The target is a bacterial DUF6504 domain-containing protein.

Target sequence: MKRYPLLQVECGPGQEPVQIRFRGQALQVLELLECWQDTGCWWAGESEKTFYRLVFEDQSVREIFYDRKENSWYLYKTYD

Starting nanobody, numbered sequentially along the chain: EVQLVESGGGLVQAGGSLRLSCVASGITLGRNLMAWYRQPPGNERDWVATILGGYPFYADSVKGRFTVSRDNAKNTLYLQMNSLEPEDTATYYCWDARNRIWGQGTLVTVSS

Structure prediction before any mutation:
């Protein structure tokens, strides 16, 4: 089963991601390209996840997600 | 140079509506994280709404009454304010996270 790295994510007043901290580096969110939700096998008890494809101040593009059951943020994908 | 210029403020009766505009120059708004804040007389600047991509977020005090939107063709961020209350009286500012700039503000006065 694939395991994603835990992120520290700072959210704005509306619970939107505004900054991530990864490998000791804080990166500000500049742009949201796409947001989607994935519940997986909802009948099997998989948690709801909200995914964000974001552009950061270093011009990197990353996908992160919030897992509602775990109340935690994870790094899903990095584009180089 | 990069600038944000707010307009559309004015005097309005309680229950009325206004639409604020924030026109960007020197940048393309695109999907930048942008926000509206307001500063009531003698008080701190308070968050009102954020747009991140096409996704809006609102302070509880304005939910259902205010709508943030963006028109990329006009390079403009909007705040539609309905059912205005005297407590909405403030100078309204737009904020662009990418360039870390504020506009100059536009005054909204809601009379009872």
């Amino acid at each position: 089963m694939k395991r994603y790295p835990l992120l520290q994510v700072e959210c704005g007043p509306g619970q939107e991601p505004v900054q991530i901290r990864f490998r000791g580096q804080a990166l500000q969110v500049l742009e949201l390209l796409e947001c989607w939700q994935d519940t997986g096998c909802w009948w099997a008890g998989e948690s709801e996840k909200t995914f964000y494809r974001l552009v950061f101040e270093d011009q990197s593009v990353r996908e992160i997600f919030y897992d509602r059951k775990e109340n935690s943020w994870y790094l899903y994908k990095t584009y180089d | 140079e990069v600038q944000l210029v707010e307009s559309g403020g004015g005097l309005v009766q309680a229950g009325g509506s206004l639409r604020l505009s924030c026109v960007a120059s020197g940048i393309t708004l695109g999907r930048n994280l942008m926000a509206w804040y307001r500063q009531p007389p003698g008080n701190e600047r308070d968050w009102v709404a954020t747009i991140l991509g096409g996704y809006p977020f609102y302070a509880d005090s304005v939910k259902g009454r205010f709508t943030v939107s963006r028109d990329n063709a006009k390079n403009t961020l909007y705040l539609q304010m309905n059912s205005l209350e005297p407590e909405d009286t403030a100078t309204y500012y737009c904020w662009d996270a990418r360039n870390r700039i504020w506009g100059q503000g536009t005054l909204v006065t809601v009379s009872s």

All structures and binding outcomes here are computer predictions, not measurements.

## Trial 1

Do G53N and R98K give the binder better affinity than the starting design has?

No, predicted affinity is poorer. In the starting design, our baseline, binder R98 in CDR3 lies against target L30 and forms a salt bridge with target E31, while binder G53 in CDR2 grazes target L32. Lysine keeps the charge but lacks arginine's broad, flat tip, and asparagine adds bulk. Either could matter, as the variant cannot be placed reliably on the target.

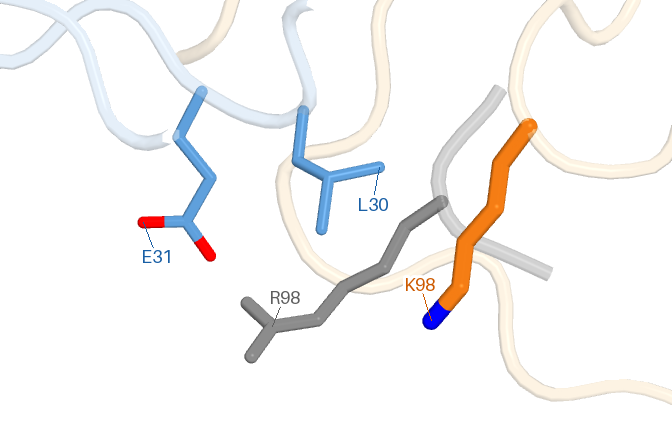
R98K near target L30 and E31, with the old side chain gray, the new one orange and target residues blue. Only one of the repeated predictions is pictured each time, with dashes for its possible hydrogen bonds; some don't hold up in repeat predictions, and the text doesn't count them.

## Trial 2

Would you expect R31H, T50K, Y55F and F57N to destabilise the complex?

Yes, it is likely destabilised. In the baseline, binder R31 rests on target E31 and L33, and binder T50 and F57 meet target E16. Binder Y55 covers target L32 and C35 and hydrogen-bonds to the C35 backbone. Phenylalanine lacks the hydroxyl for that bond, and N57 gives up an aromatic surface, but the variant's position is too uncertain to assign blame.

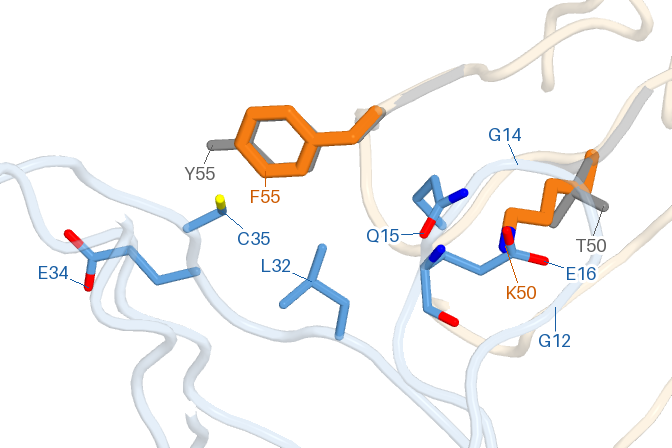
Y55F and T50K laid onto the baseline pose, near target E16, L32 and C35.

## Trial 3

Do N32Y, L33W, L52I and F57W leave binding unchanged?

No, predicted binding goes up, and this becomes the baseline. In CDR1, binder W33 keeps the backbone hydrogen bond to target L30 and also reaches target V18, while binder Y32, like the asparagine, only brushes the target. In CDR2, I52 still meets target E16, E31 and L32, and W57 still covers target G14 and E16.

Binder T50 and R100 gain hydrogen bonds to target E16 and Q28, respectively. These and the added hydrophobic contact may explain the gain, though no single substitution can be credited.

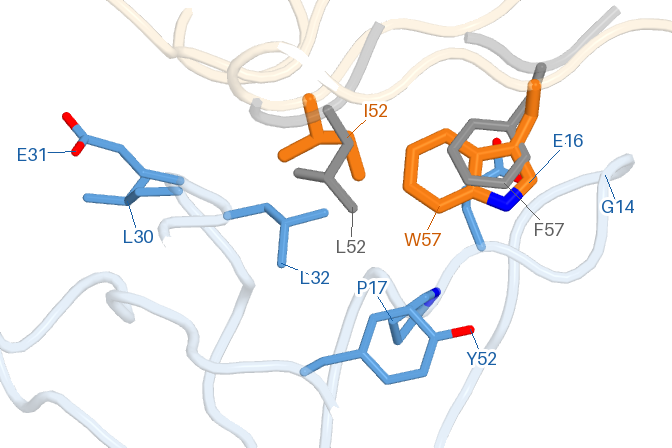
L52I and F57W near target G14, E16, E31 and L32.

## Trial 4

What is the likely effect of Y32F, W57K, A97I and R98W?

A large loss in binding is likely, with no dependable pose. Binder W57 lay on target G14 and E16, and binder R98 on target L30. Lysine might complement the glutamate, but it cannot supply tryptophan's flat face, and W98 trades a flexible, charged side chain for a rigid one. Binder positions 32 and 97 had only faint contacts, though their substitutions may also contribute.

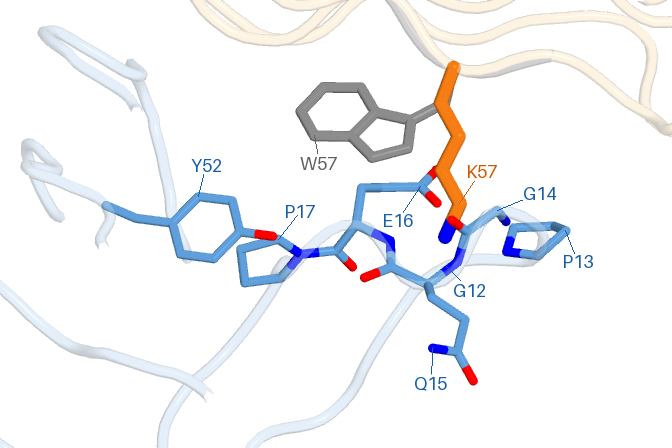
W57K laid onto the baseline pose, near target G14 and E16.

## Trial 5

Should I expect R31F, Y32R, G53R and Y55V to boost binding?

No, expect a steep decline. Binder R31 was hydrogen-bonded to the backbone of target L32 and L33, which a phenylalanine side chain cannot do. Valine is probably too short to replace binder Y55 across target L32, E34 and C35. The new arginines bring charge where contact was light, but their effect is unclear because the model finds no convincing placement.

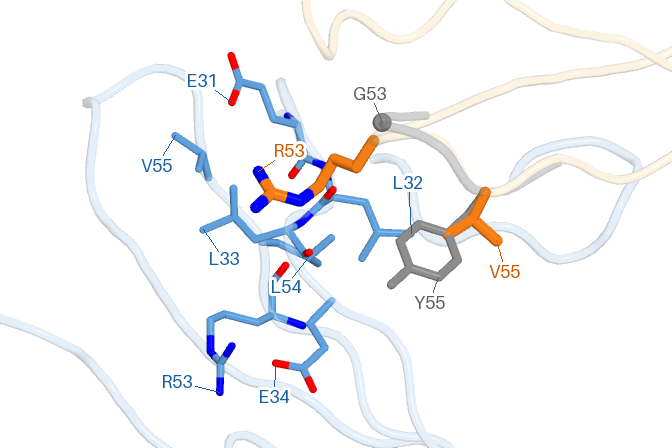
Y55V and G53R laid onto the baseline pose, near target E31, L32, L33 and E34.

## Trial 6

Do W33L, M34H and A97R improve on the baseline's affinity?

Yes, predicted affinity is much better, and all three are carried forward. Binder A97 only grazed target Q28, whereas R97 hydrogen-bonds to it and lies against target V18. Arginine plausibly suits this spot because it has a hydrocarbon stem for packing and a polar tip for bonding.

The restored binder L33 keeps contact with target V18 but lacks W33's backbone bond to target L30. Binder R31 and R100 also lose bonds, to target L33 and Q28, and binder residue 34 has no lasting contact before or after. R97 is an appealing explanation, but it is not tested alone.

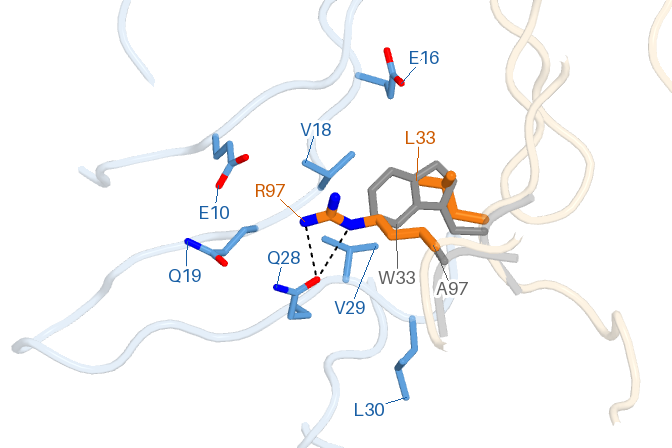
W33L and A97R near target V18, Q28 and L30.

## Trial 7

Would you expect Y32A, L33F and Y55I to destabilise the complex?

Yes, it is likely to be much less stable. Binder Y32 has come to rest on target L30 and E31, which alanine hardly reaches. Binder I55 still meets target L32 and C35 but loses target E34 and the bond to the C35 backbone. Binder T50 and W57 also lose some packing.

There are gains: binder F33 adds contact with target V29 and a backbone bond to target L30, and binder R31 and R97 bond to the target's backbone. These apparently do not make up for the lost tyrosines.

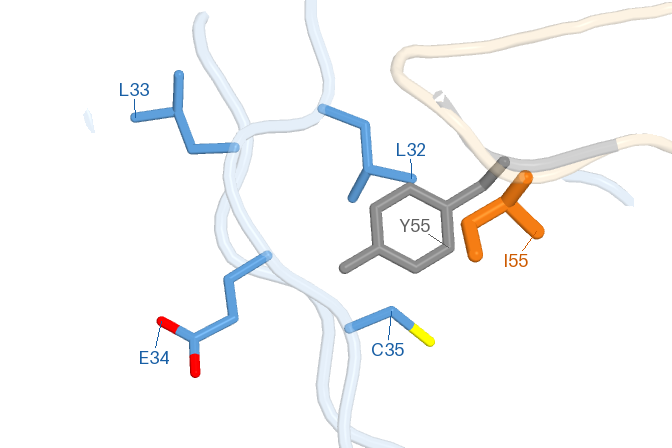
Y55I near target L32, E34 and C35.

## Trial 8

Do R31K, Y55R and R97T leave binding unchanged?

No, predicted binding falls sharply, and no trustworthy pose emerges. All three original side chains made hydrogen bonds: binder R31 to the target L32 backbone, Y55 to the target C35 backbone and R97 to target Q28. Lysine and arginine can still donate such bonds, but with different geometry, and threonine probably lacks the reach.

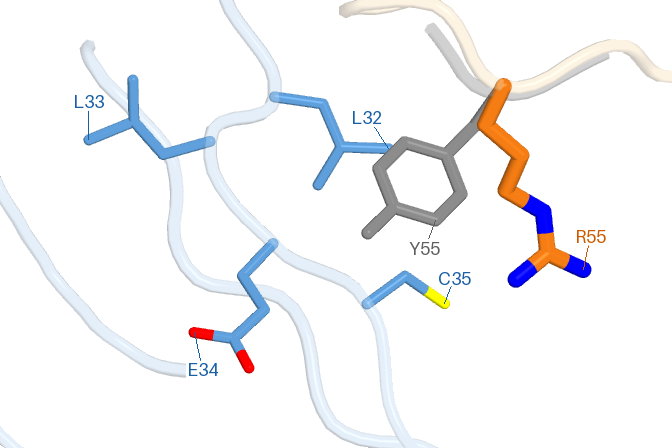
Y55R laid onto the baseline pose, near target L32, E34 and C35.

## Trial 9

What is the likely effect of Y32R and G53A?

Binding likely drops a long way, and the binder's placement becomes uncertain. Y32R removes the ring lying on target L30 and E31, and a possible attraction to the glutamate does not rescue the design. G53A adds only a methyl group near target L32, but glycine may permit a tight fit or a loop shape that other residues disfavor.

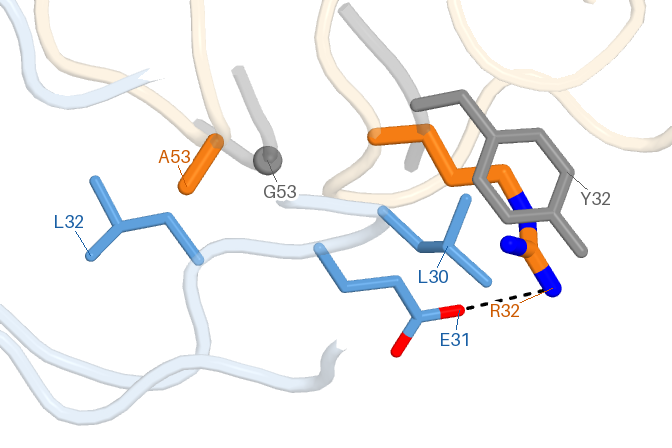
Y32R and G53A near target L30, E31 and L32.

## Trial 10

Should I expect G53Y, Y55F and R100D to boost binding?

No, expect a large decline. Binder F55 keeps the ring but lacks the hydroxyl to bond with the target C35 backbone, and G53Y puts a bulky group near target L32. R100D reverses a charge that only skims target Q28. With no reliable pose, these effects cannot be separated.

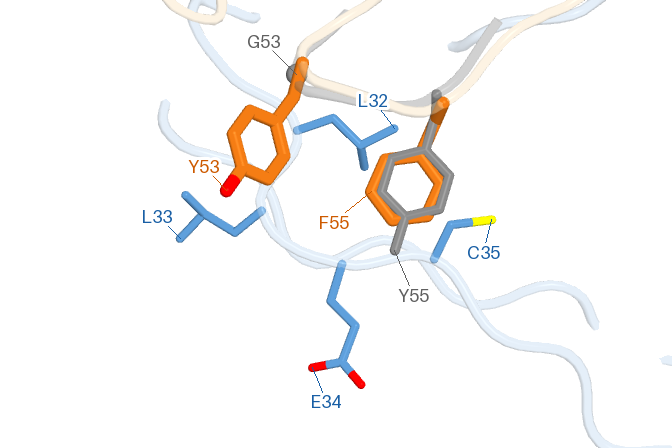
Y55F and G53Y near target L32, E34 and C35.

## Trial 11

Do G30K and R100D give better affinity than the baseline has?

Yes, predicted affinity is better, and this is the new baseline. The contacts do not explain why. Neither binder K30 nor D100 touches the target consistently, binder I52 loses contact with target E16, and binder R97 loses its bond to target Q28. Since R100D is tolerated here, the CDR2 substitutions are the likelier cause of the previous trial's loss.

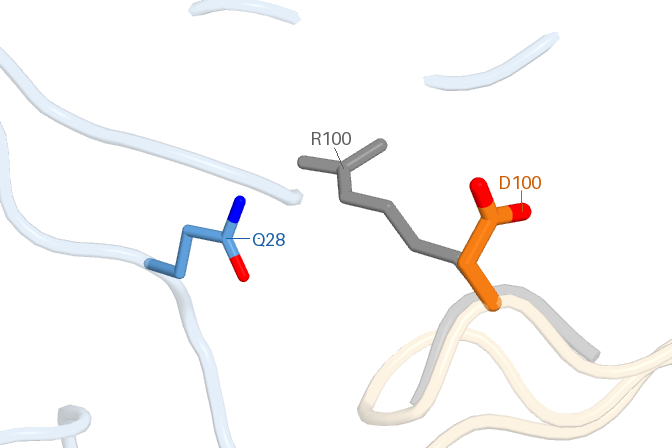
R100D near target Q28.

## Trial 12

Would you expect R31I, G53S, W57M and R97F to destabilise the complex?

Yes, severe destabilisation is likely, with no settled pose. In this baseline, binder R97 hydrogen-bonds to the backbone of target V18 and V29, which phenylalanine's ring cannot do. Methionine offers less surface than binder W57 spreads over target G14, E16 and L32. The substitutions at binder positions 31 and 53 alter lighter contacts but cannot be ruled out.

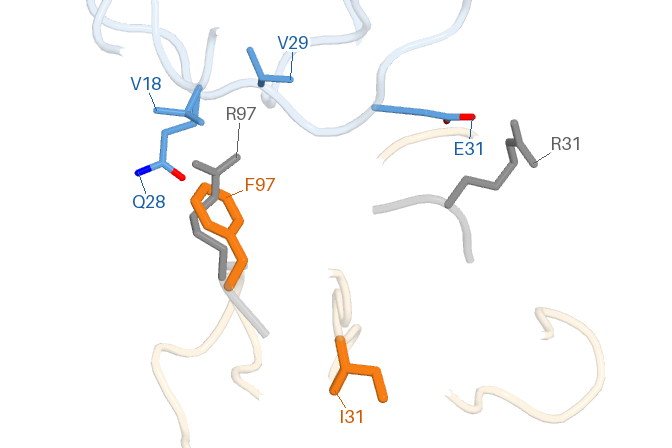
R97F and R31I laid onto the baseline pose, near target V18, V29 and E31.

## Trial 13

Do R31K and W57D leave binding unchanged?

No, predicted binding goes down steeply, and the variant cannot be positioned with confidence. R31K keeps the charge of a binder residue that now only brushes target L30 and E31. W57D looks more disruptive, since it removes a broad ring and would put a negative charge near target E16, though that remains an inference.

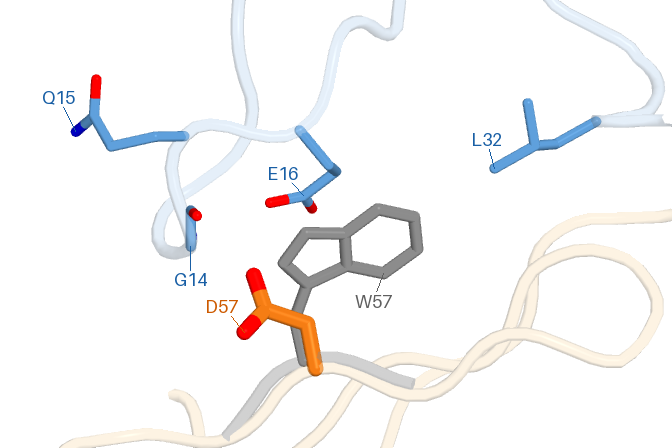
W57D laid onto the baseline pose, near target G14, E16 and L32.

## Trial 14

What is the likely effect of R31V, Y32G, T50K and Y55W?

A heavy loss is likely, without a credible pose. Glycine removes binder Y32's packing on target L30 and E31. Binder W55 stays aromatic but lacks the hydroxyl that reached the target C35 backbone. Binder positions 31 and 50 had little contact, and any attraction between K50 and target E16 is evidently not enough.

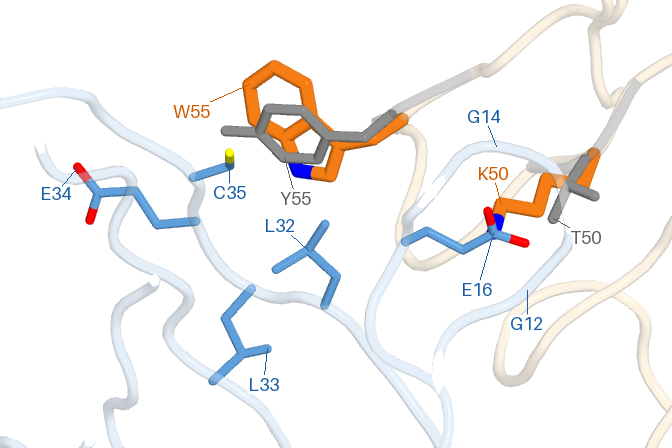
Y55W and T50K laid onto the baseline pose, near target E16, L32 and C35.

## Trial 15

Should I expect I52L and R98E to boost binding?

No, expect a large decline. Binder L52 meets target E31 and L32 just as isoleucine does, but binder E98 loses arginine's contact with target L30. Binder L33 also slips off target V18, although binder R97 regains its bond to target Q28. R98E is the stronger suspect, as it shortens the side chain and brings negative charge toward an acidic stretch of the target.

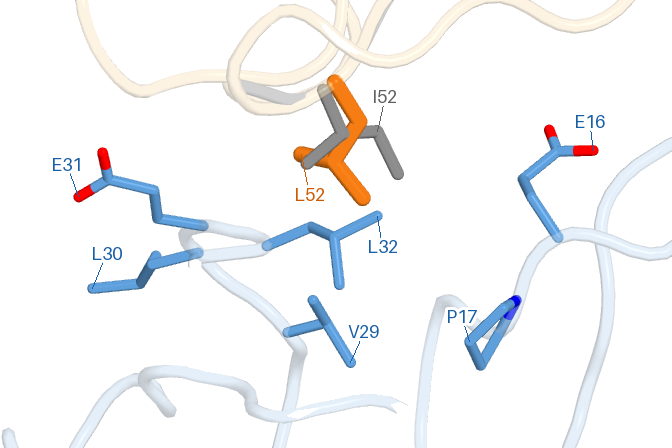
I52L near target E31 and L32.

## Trial 16

Do L33A and T50V give better affinity than the baseline has?

No, predicted affinity is far poorer. Binder A33 no longer reaches target V18, and binder R98 loses its hold on target L30. Binder V50 sits more firmly against target E16 than threonine did, but has no hydroxyl to offer the carboxylate. Lost hydrophobic packing plausibly outweighs that added contact.

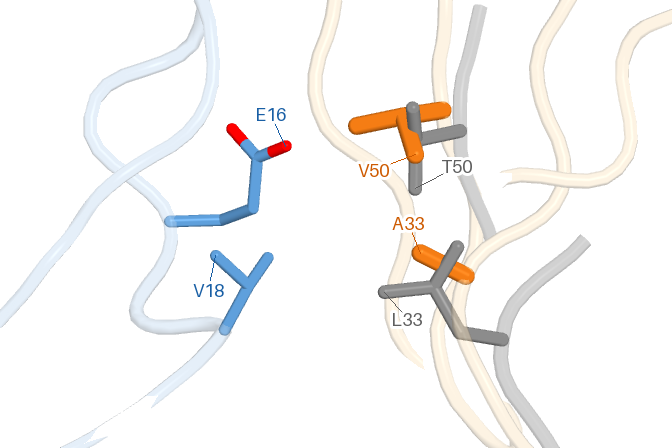
L33A and T50V near target E16 and V18.

## What the target wants

The best design comes from trial 11 and carries G30K, N32Y, M34H, L52I, F57W, A97R and R100D. It is predicted to bind far better than the starting nanobody, with a confidently modelled interface.

Final sequence: EVQLVESGGGLVQAGGSLRLSCVASGITLKRYLHAWYRQPPGNERDWVATIIGGYPWYADSVKGRFTVSRDNAKNTLYLQMNSLEPEDTATYYCWDRRNDIWGQGTLVTVSS

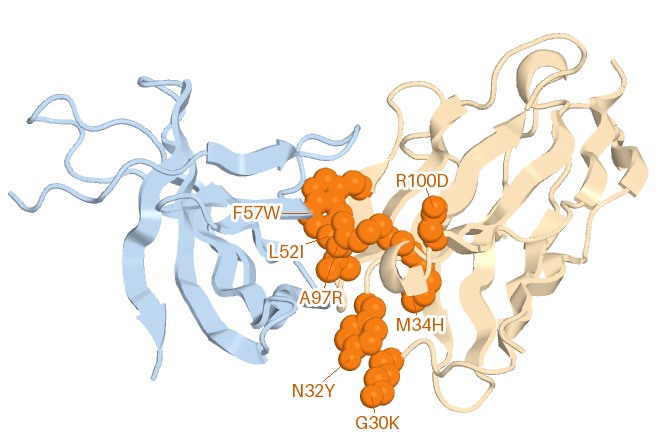
The final complex, with the target pale blue, the binder pale orange and side chains that differ from the start as orange spheres.

The predictions favor aromatic and aliphatic packing along the target's L30 to C35 stretch. Binder Y32 covers target L30 and E31, binder I52 meets target E31 and L32, and binder Y55 spans target L32, E34 and C35 while bonding to the C35 backbone. The target's P13 to E16 loop appears to suit broad rings, supplied by the binder's framework W47 and CDR2 W57.

Near target V18, the predictions favor leucine at binder position 33 and a long hydrogen-bond donor at 97, where arginine reaches the backbone of target V18 and V29. Binder R98 supplies packing on target L30.

They argue against shrinking these side chains, placing acids at binder positions 57 or 98, or replacing binder Y55. Every variant that replaces binder R31 or G53 also fares worse, despite their light final contacts. Because substitutions always come in groups, these preferences are inferred from combinations and are less certain for any single residue.